Scientist: How does a small protein grip a helical surface where leucine, methionine and aromatic side chains lie among histidines and charged residues? Covering the greasy parts risks cutting their polar neighbours off from water. That is the problem posed by this site on a PRD domain-containing protein from Leuconostoc mesenteroides.

The target is: MTQLIESALTLIRHDLLPDIDSSNLNYQRLIVHLRFFVDRLLDESHIQKGENSFDNVMSQHLSESLQKRYTSSYQCAQRVINYFEKQTKQKTGVNEQVYLTMHLQRIVDSSI

The starting minibinder, 80 residues long, is: SDLEDIMIKVALKFPDLSPDLFLLFIRVINKIYDKLIDDDDDDDDDEEVYEKIVDKVEELIEEADDEEELEEAFERFINN

Computed backbone of the complex, before any changes:
Amino acid sequence: MTQLIESALTLIRHDLLPDIDSSNLNYQRLIVHLRFFVDRLLDESHIQKGENSFDNVMSQHLSESLQKRYTSSYQCAQRVINYFEKQTKQKTGVNEQVYLTMHLQRIVDSSI
Amino acid sequence: SDLEDIMIKVALKFPDLSPDLFLLFIRVINKIYDKLIDDDDDDDDDEEVYEKIVDKVEELIEEADDEEELEEAFERFINN
Repeated sequence: MTQLIESALTLIRHDLLPDIDSSNLNYQRLIVHLRFFVDRLLDESHIQKGENSFDNVMSQHLSESLQKRYTSSYQCAQRVINYFEKQTKQKTGVNEQVYLTMHLQRIVDSSI
Repeated sequence: SDLEDIMIKVALKFPDLSPDLFLLFIRVINKIYDKLIDDDDDDDDDEEVYEKIVDKVEELIEEADDEEELEEAFERFINN
């Protein structure tokens, strides 16, 4: 767990948030968010509801829009997810990609 | 201009939700948007649509003291 989160934070600092540090409240919230993300990824029972066709279609459309409009946050989230999927050998739904991208973008917007 | 662009802007305006509640929130935004388009208010531009959706979301959030009540408010709105 701790090694996964530290590696993800290194990726995020390198790709998206180079000036954020451990004294920033948004950085502490990001750590909590990433821990919950990994917990959900390891808990198969928590992921079963992504089978609704509306949620899947809408999440896919949102993912495409995020990739176009918030490219840096989207690419950063994708690299983090790719890392987590490789380490846990679990697959991530597109809804989780959208959710993480939007969380990262909220931090970007607040870091002016 | 697009529904998805508006949804993203609205979702970014509001604090983090749990992942399950986030999916429900997306359905709420979609329903508000559909109602606005159906009301024949064709002269609204994207910014006016955005602001009307934000206003309605703020009403729903104000009804709830915690995430459980917020989930119930969203479900009531979607189902009615």

Colleague: Its first two helices and the loop between them lie against the target. All structures and binding effects here are computed, and would need experiments to confirm them. Each mutant is built on and compared with the reference, meaning the best design so far.

Scientist: Does Phe14Met give stronger predicted binding than the starting design?

Colleague: No, predicted binding weakens. In the binder's loop, Phe14 makes a backbone hydrogen bond to target Arg106, which Met14 only grazes. Binder Asp16 also loses its hydrogen bond to target His103, so the ring may help hold the loop in shape.

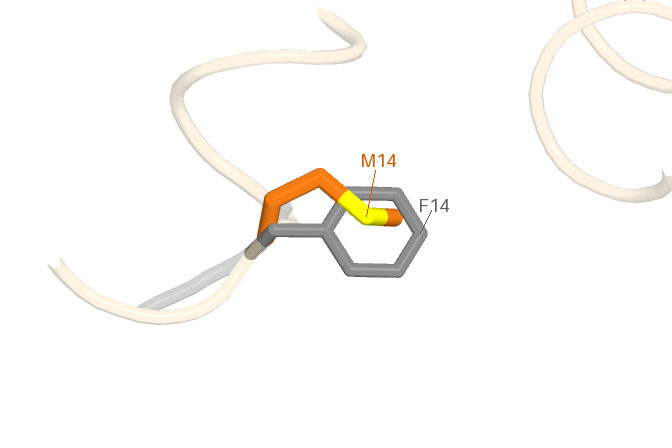
Phe14Met, with the old side chain gray and the new one orange; target residues, otherwise blue, are too distant to appear. Dashes in these pictures mark polar contacts in a single prediction; the text follows the consensus of the predictions, so the two can differ.

Scientist: Suppose Met7Tyr + Ala11Asp + Leu23Thr goes into the binder. What happens?

Colleague: Binding is expected to weaken sharply, and no reliable complex emerges. On helix 1, Met7 rests against target Met58 and Leu62, and Ala11's backbone hydrogen-bonds to target Arg106. Leu23, on helix 2, hardly makes contact. Added bulk or a buried charge could be responsible, but the swaps cannot be separated.

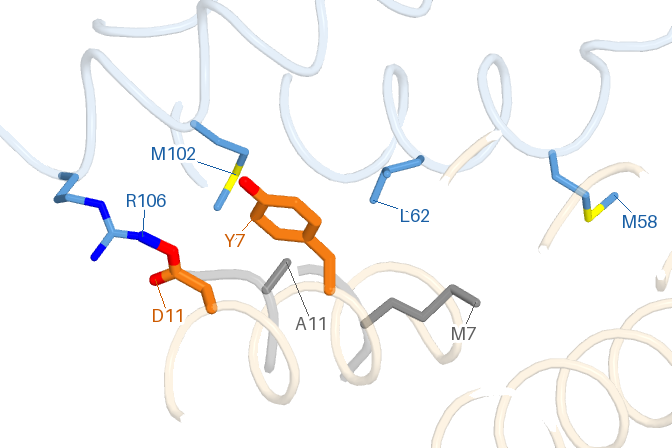
Met7Tyr and Ala11Asp, with target Met58, Leu62, Met102 and Arg106.

Scientist: Is Glu4Ala + Phe14His + Asp16Asn likely to strengthen binding?

Colleague: No, it is predicted to weaken it. Binder Ala4 still touches target His61 and Leu62, but lacks glutamate's hydrogen bond to that histidine. The binder's loop loses its backbone bond and salt bridge to target Arg106, and its hold on target His103. Any of these polar losses could contribute.

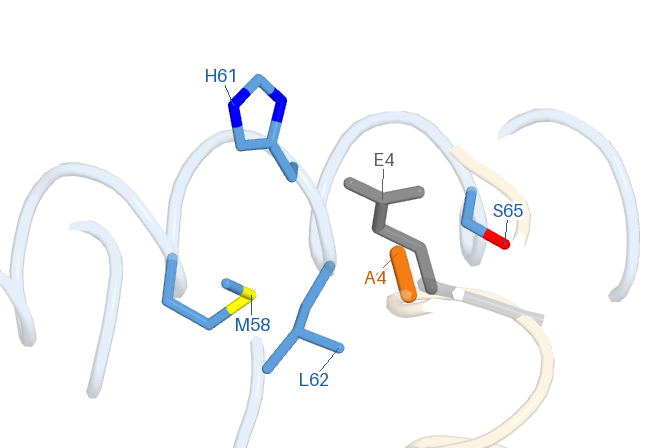
Glu4Ala, with target Met58, His61, Leu62 and Ser65.

Scientist: Consider Arg27Asp. Does it raise, lower or preserve binding?

Colleague: It lowers predicted binding. From helix 2, Arg27 forms a salt bridge with target Asp55, hydrogen-bonds to target Asn52 and lies against target Phe54. Aspartate keeps only a glancing contact with that ring. It is probably too short, and may be repelled by the target's own acid.

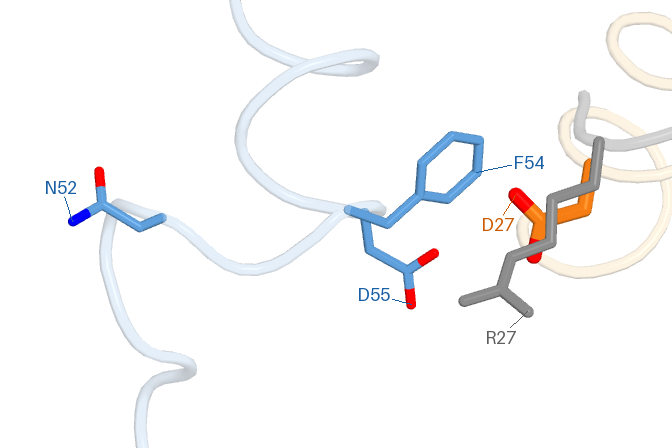
Arg27Asp, with target Asn52, Phe54 and Asp55.

Scientist: Is the Leu12His + Asp16Glu + Arg27Met mutant going to bind worse?

Colleague: Yes, far worse by prediction, with no trustworthy placement on the target. Binder Leu12 normally nestles among target Tyr70, Met102, Gln105 and Arg106. This mutant makes that position polar, lengthens the loop's acid and removes the charge facing target Asp55, so no single swap can be blamed.

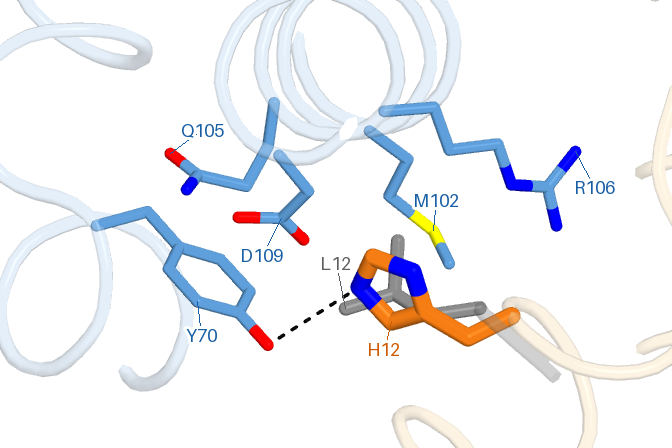
Leu12His, with target Tyr70, Met102, Gln105, Arg106 and Asp109.

Scientist: Does Asp20Asn bring stronger binding?

Colleague: No, computed binding roughly matches the reference, still the starting design. Asp20, early in helix 2, pairs with target Lys49, whereas neutral asparagine finds no lasting partner. That salt bridge seems to be worth little, perhaps because water competes for it.

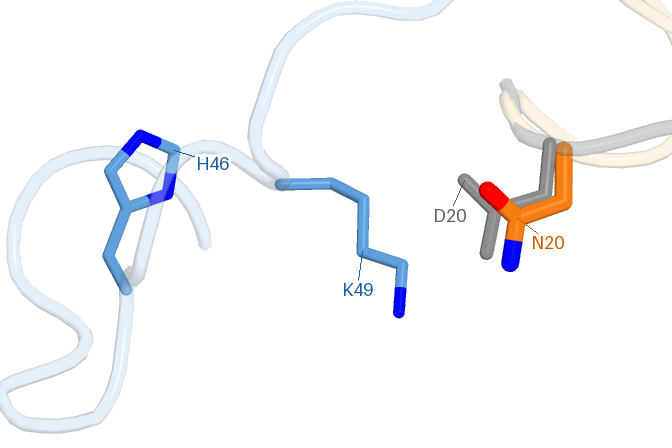
Asp20Asn, with target His46 and Lys49.

Scientist: Suppose the binder carries Asp16Phe. What happens to binding?

Colleague: It is expected to weaken. The new ring lies against target Met102, His103 and Arg106, but cannot reproduce aspartate's hydrogen bond to the histidine or salt bridge to the arginine. Nonpolar contact apparently fails to repay those losses in the loop.

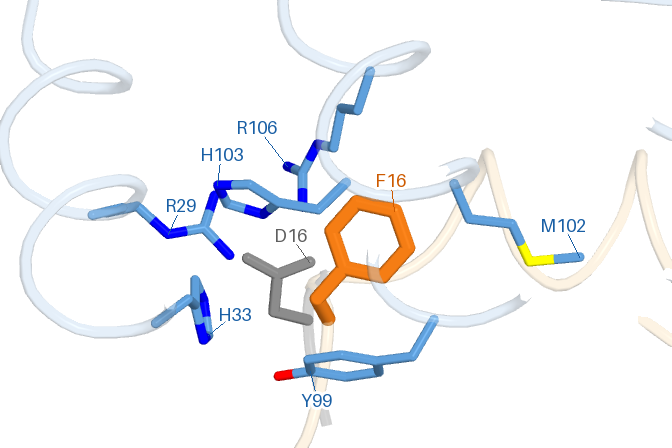
Asp16Phe, with target residues including Met102, His103 and Arg106.

Scientist: Is Leu3Phe + Glu4Leu + Phe22Met likely to strengthen binding?

Colleague: No, predicted binding falls steeply, and the bound arrangement is uncertain. In the reference, binder Leu3 skims target Met58, binder Glu4 hydrogen-bonds to target His61, and Phe22 on helix 2 meets target Val98 and Tyr99. Both helices change together, and there are no dependable new contacts to explain the drop.

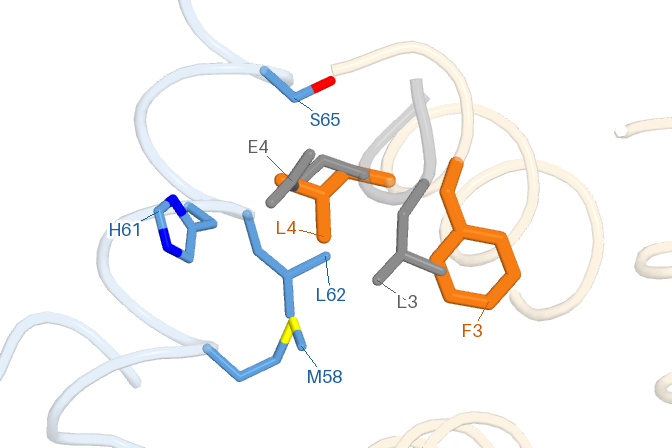
Glu4Leu and Leu3Phe, with target Met58, His61, Leu62 and Ser65.

Scientist: Consider Leu17Thr. Does binding rise, fall or hold?

Colleague: It falls a long way in the prediction. This loop position keeps its backbone hydrogen bond to target Tyr99, so its own contacts don't explain the result. Elsewhere, hydrogen bonds to target Ser65 and Asn52 disappear. A small, polar, beta-branched residue may support the loop less well.

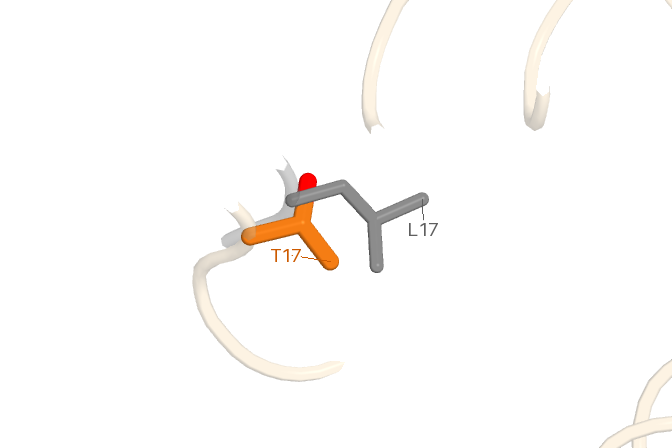
Leu17Thr, with no target residue near enough to be drawn.

Scientist: Is the Ile8Phe mutant going to bind worse?

Colleague: Yes, it is predicted to be much worse. Ile8, on helix 1, fits among target Leu62, Ser65, Leu66, Tyr70 and Met102. Phenylalanine reaches target Arg69 as well, but binder Glu4 loses target Leu62 and binder Met7 loses target Met58. The larger ring may prop its neighbours away from the surface.

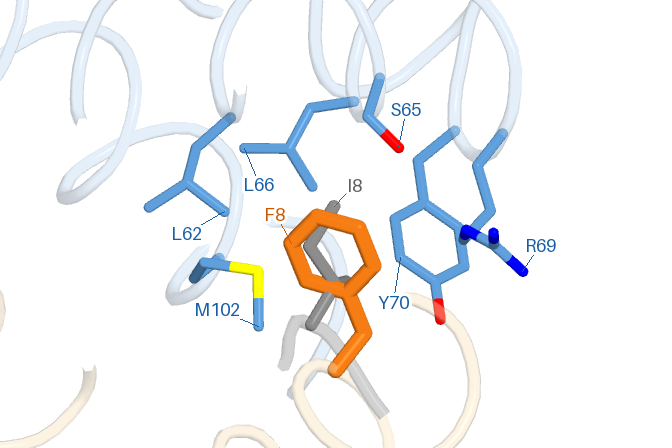
Ile8Phe, with target Leu62, Ser65, Leu66, Arg69, Tyr70 and Met102.

Scientist: Does Leu17Phe bring stronger binding than the reference?

Colleague: Yes, predicted binding strengthens, and this becomes the reference. Binder Phe17 presses against target Met102, and its backbone hydrogen bond moves from target Tyr99 to His103. The whole binder shifts, with its Leu3 replacing its Glu4 against target His61 and Leu62. Given the threonine result, a large hydrophobic residue seems to suit position 17, though the repositioning may contribute.

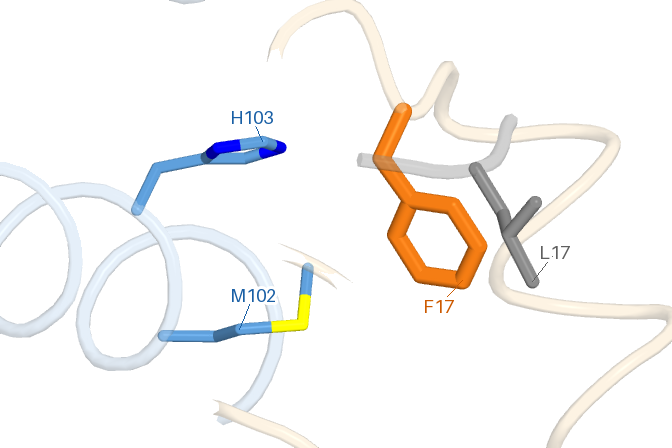
Leu17Phe, with target Met102 and His103.

Scientist: Suppose Ser18Asn is added. What follows?

Colleague: Modelled binding weakens. This loop serine only brushes target Phe36 and Tyr99, and asparagine brushes just the tyrosine, which explains little. Farther away, contacts come and go, with binder Glu4 losing a salt bridge to target Arg69, so the effect may be indirect.

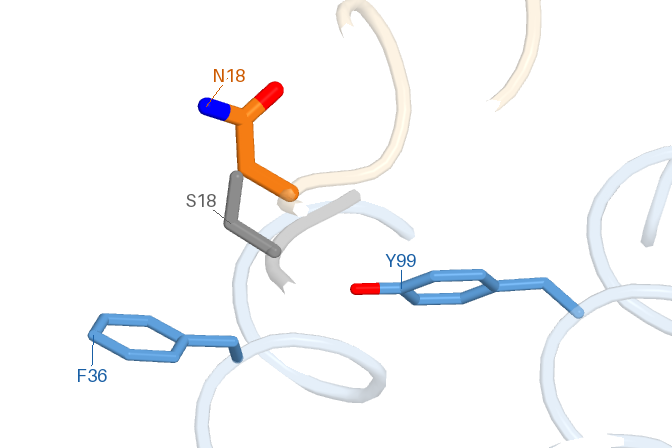
Ser18Asn, with target Phe36 and Tyr99.

Scientist: Is Ile8Ala likely to strengthen binding?

Colleague: No, it is expected to weaken it greatly. In the shifted reference, binder Ile8 sits against target Tyr70 and Gln105, while alanine scarcely reaches the surface. Binder Asp5 also loses its salt bridge to target Arg69. Since phenylalanine fares badly too, position 8 appears to need intermediate bulk.

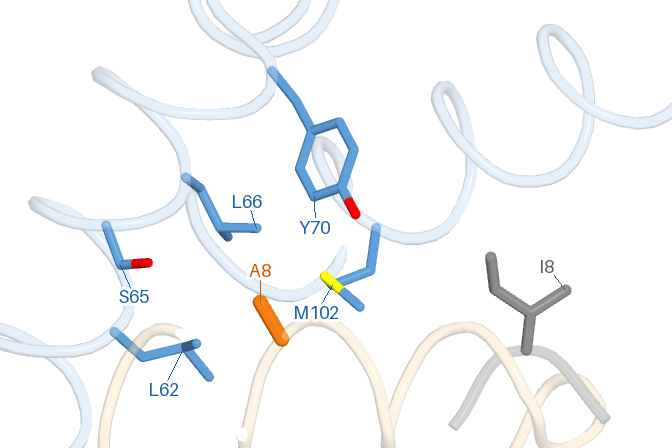
Ile8Ala, with the old binder laid onto the new pose, beside target Leu62, Ser65, Leu66, Tyr70 and Met102.

Scientist: Consider Pro19Phe. Does it raise, lower or preserve binding?

Colleague: It raises predicted binding, and joins Leu17Phe in the reference. At the start of helix 2, proline touches target Phe36, Arg40 and Tyr99. Phenylalanine gives up the first but reaches target Asn95 and Glu96, and the backbones of binder Phe17 and Phe19 gain hydrogen bonds to target Tyr99. The broad ring may help, as may freeing a backbone NH, which proline lacks.

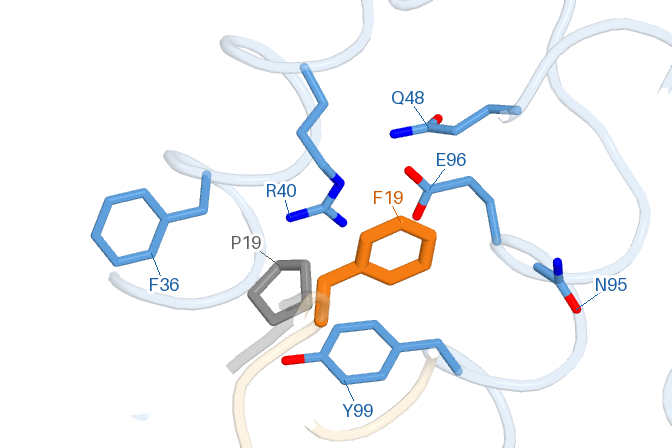
Pro19Phe, with target Phe36, Arg40, Gln48, Asn95, Glu96 and Tyr99.

Scientist: Is the Phe22Ile + Ile26Ser + Asn30Ile mutant going to bind worse?

Colleague: Yes, far worse as computed, without a credible bound structure. Along helix 2 of the reference, Phe22 covers target Asn95, Val98, Tyr99 and Met102, binder Ile26 makes only faint contact, and binder Asn30 hydrogen-bonds to the backbone of target Met58. Losing the ring, the hydrophobic bulk or the amide could each matter.

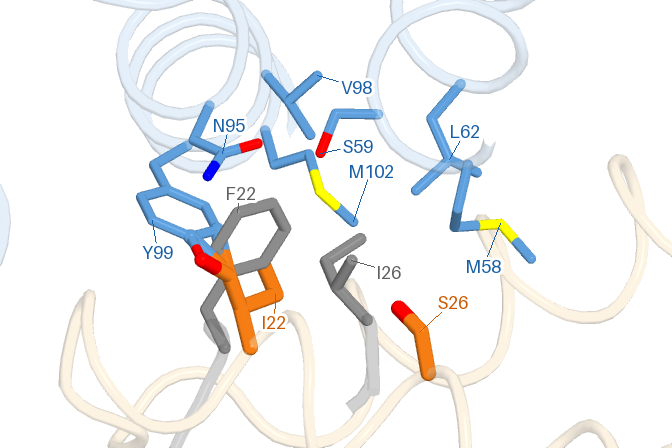
Phe22Ile and Ile26Ser, with target residues including Leu62, Val98, Tyr99 and Met102.

Scientist: Does Phe19Gly + Ile26Leu + Tyr33Phe bring stronger binding?

Colleague: No, predicted binding is far weaker, and the binder cannot be placed with confidence. Glycine removes the ring lying against target Arg40 and Tyr99 and may loosen helix 2. Binder Tyr33, which meets target Val57 and Met58, loses its hydroxyl, while position 26 changes branching. Their separate effects are unresolved.

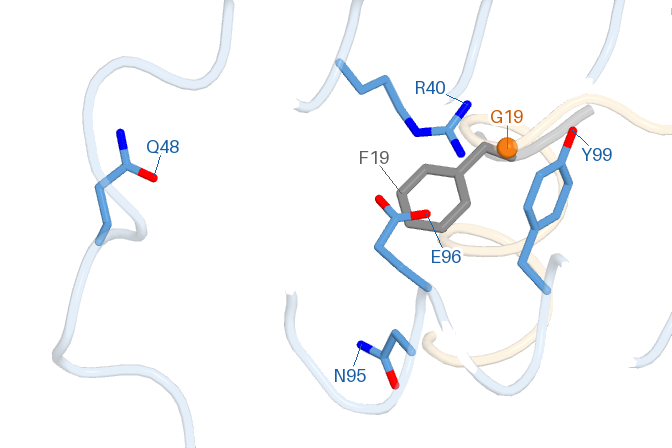
Phe19Gly, with target Arg40, Gln48, Asn95, Glu96 and Tyr99.

Scientist: Suppose Met7Ala + Phe22His + Ile26Leu is introduced. What happens?

Colleague: Binding is expected to improve, and all three swaps enter the reference. Binder Met7 lies among target Leu62, Leu66, Val98 and Met102, whereas alanine hardly touches the target. Binder His22 keeps only target Tyr99 from phenylalanine's partners, but binder Leu26 now settles against target Met58 and Leu62. The binder shifts again, returning its Glu4 to target His61 and restoring its Asp5 hydrogen bond to target Ser65. Smaller residues may let the helices reseat, but no swap earns the credit alone; Ile26Leu is also in the previous mutant.

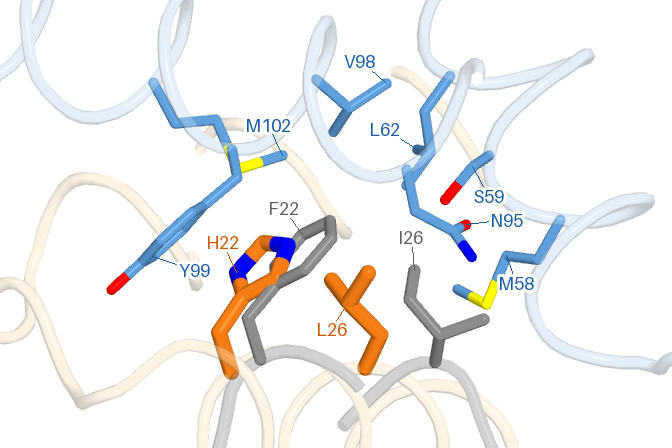
Phe22His and Ile26Leu, with target residues including Met58, Leu62 and Tyr99.

Scientist: Is Leu26Arg likely to strengthen binding?

Colleague: No, the prediction is a large loss, with no convincing complex. Binder Leu26 faces the nonpolar side chains of target Met58 and Leu62. Arginine would probably crowd that patch and bury a charge there.

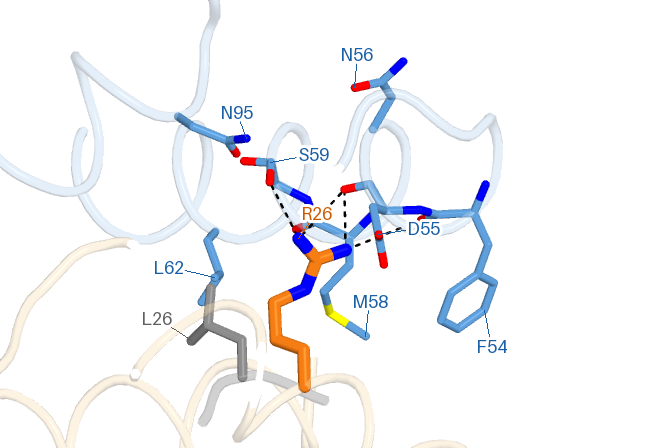
Leu26Arg, with target residues including Phe54, Asp55, Met58 and Leu62.

Scientist: Consider Lys52Ile. Does it raise, lower or preserve binding?

Colleague: It roughly preserves predicted binding, so the reference stays. On the binder's third helix, neither side chain makes lasting contact with the target, which probably explains the indifference.

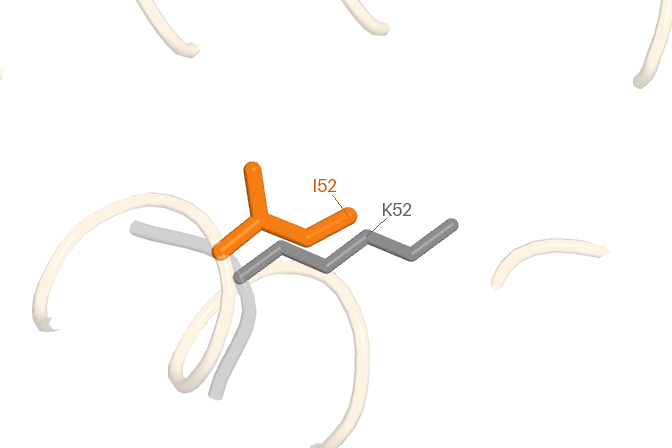
Lys52Ile, with no target residue close enough to show.

Scientist: Which design comes out best overall?

Colleague: The one carrying Met7Ala + Leu17Phe + Pro19Phe + Phe22His + Ile26Leu. It is predicted to bind far better than the start, with a confidently modelled interface.

Its sequence is: SDLEDIAIKVALKFPDFSFDLHLLFLRVINKIYDKLIDDDDDDDDDEEVYEKIVDKVEELIEEADDEEELEEAFERFINN

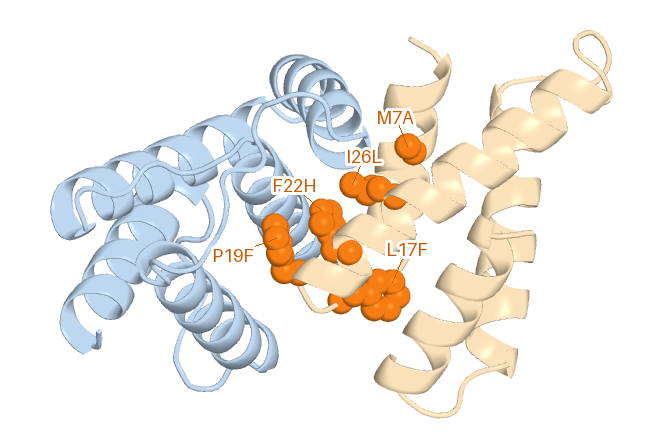
The whole final complex, with the target pale blue, the binder pale orange and side chains that differ from the start as orange spheres.

Scientist: So what does this target want from a binder?

Colleague: On helix 1, the predictions favor medium-sized aliphatic residues: Ile8 against target Leu62, Leu66 and Tyr70, and probably binder Leu12 against target Tyr70 and Met102. Beside them, binder Asp5 pairs with target Arg69.

In the binder's loop, they favor keeping Phe14 and Ser18, with Asp16 supplying an acid for target His103 and Arg106. They also favor phenylalanine at binder positions 17 and 19. Phe19 spreads over target Arg40, Asn95, Glu96 and Tyr99, while binder Phe17 ends up with only a backbone bond to that tyrosine, so its ring may mainly shape the loop.

Farther along helix 2, they favor a hydrophobic residue at 26 facing target Met58 and Leu62, and binder Arg27 facing target Asp55. The binder's Ala7, His22 and Leu26 are supported only as a set, and its charges at 20 and 52 seem dispensable.

The predictions argue against a much larger or smaller residue at binder position 8, threonine at 17, trading the acid at 16 for a ring, arginine at 26, and reversing the charge at 27.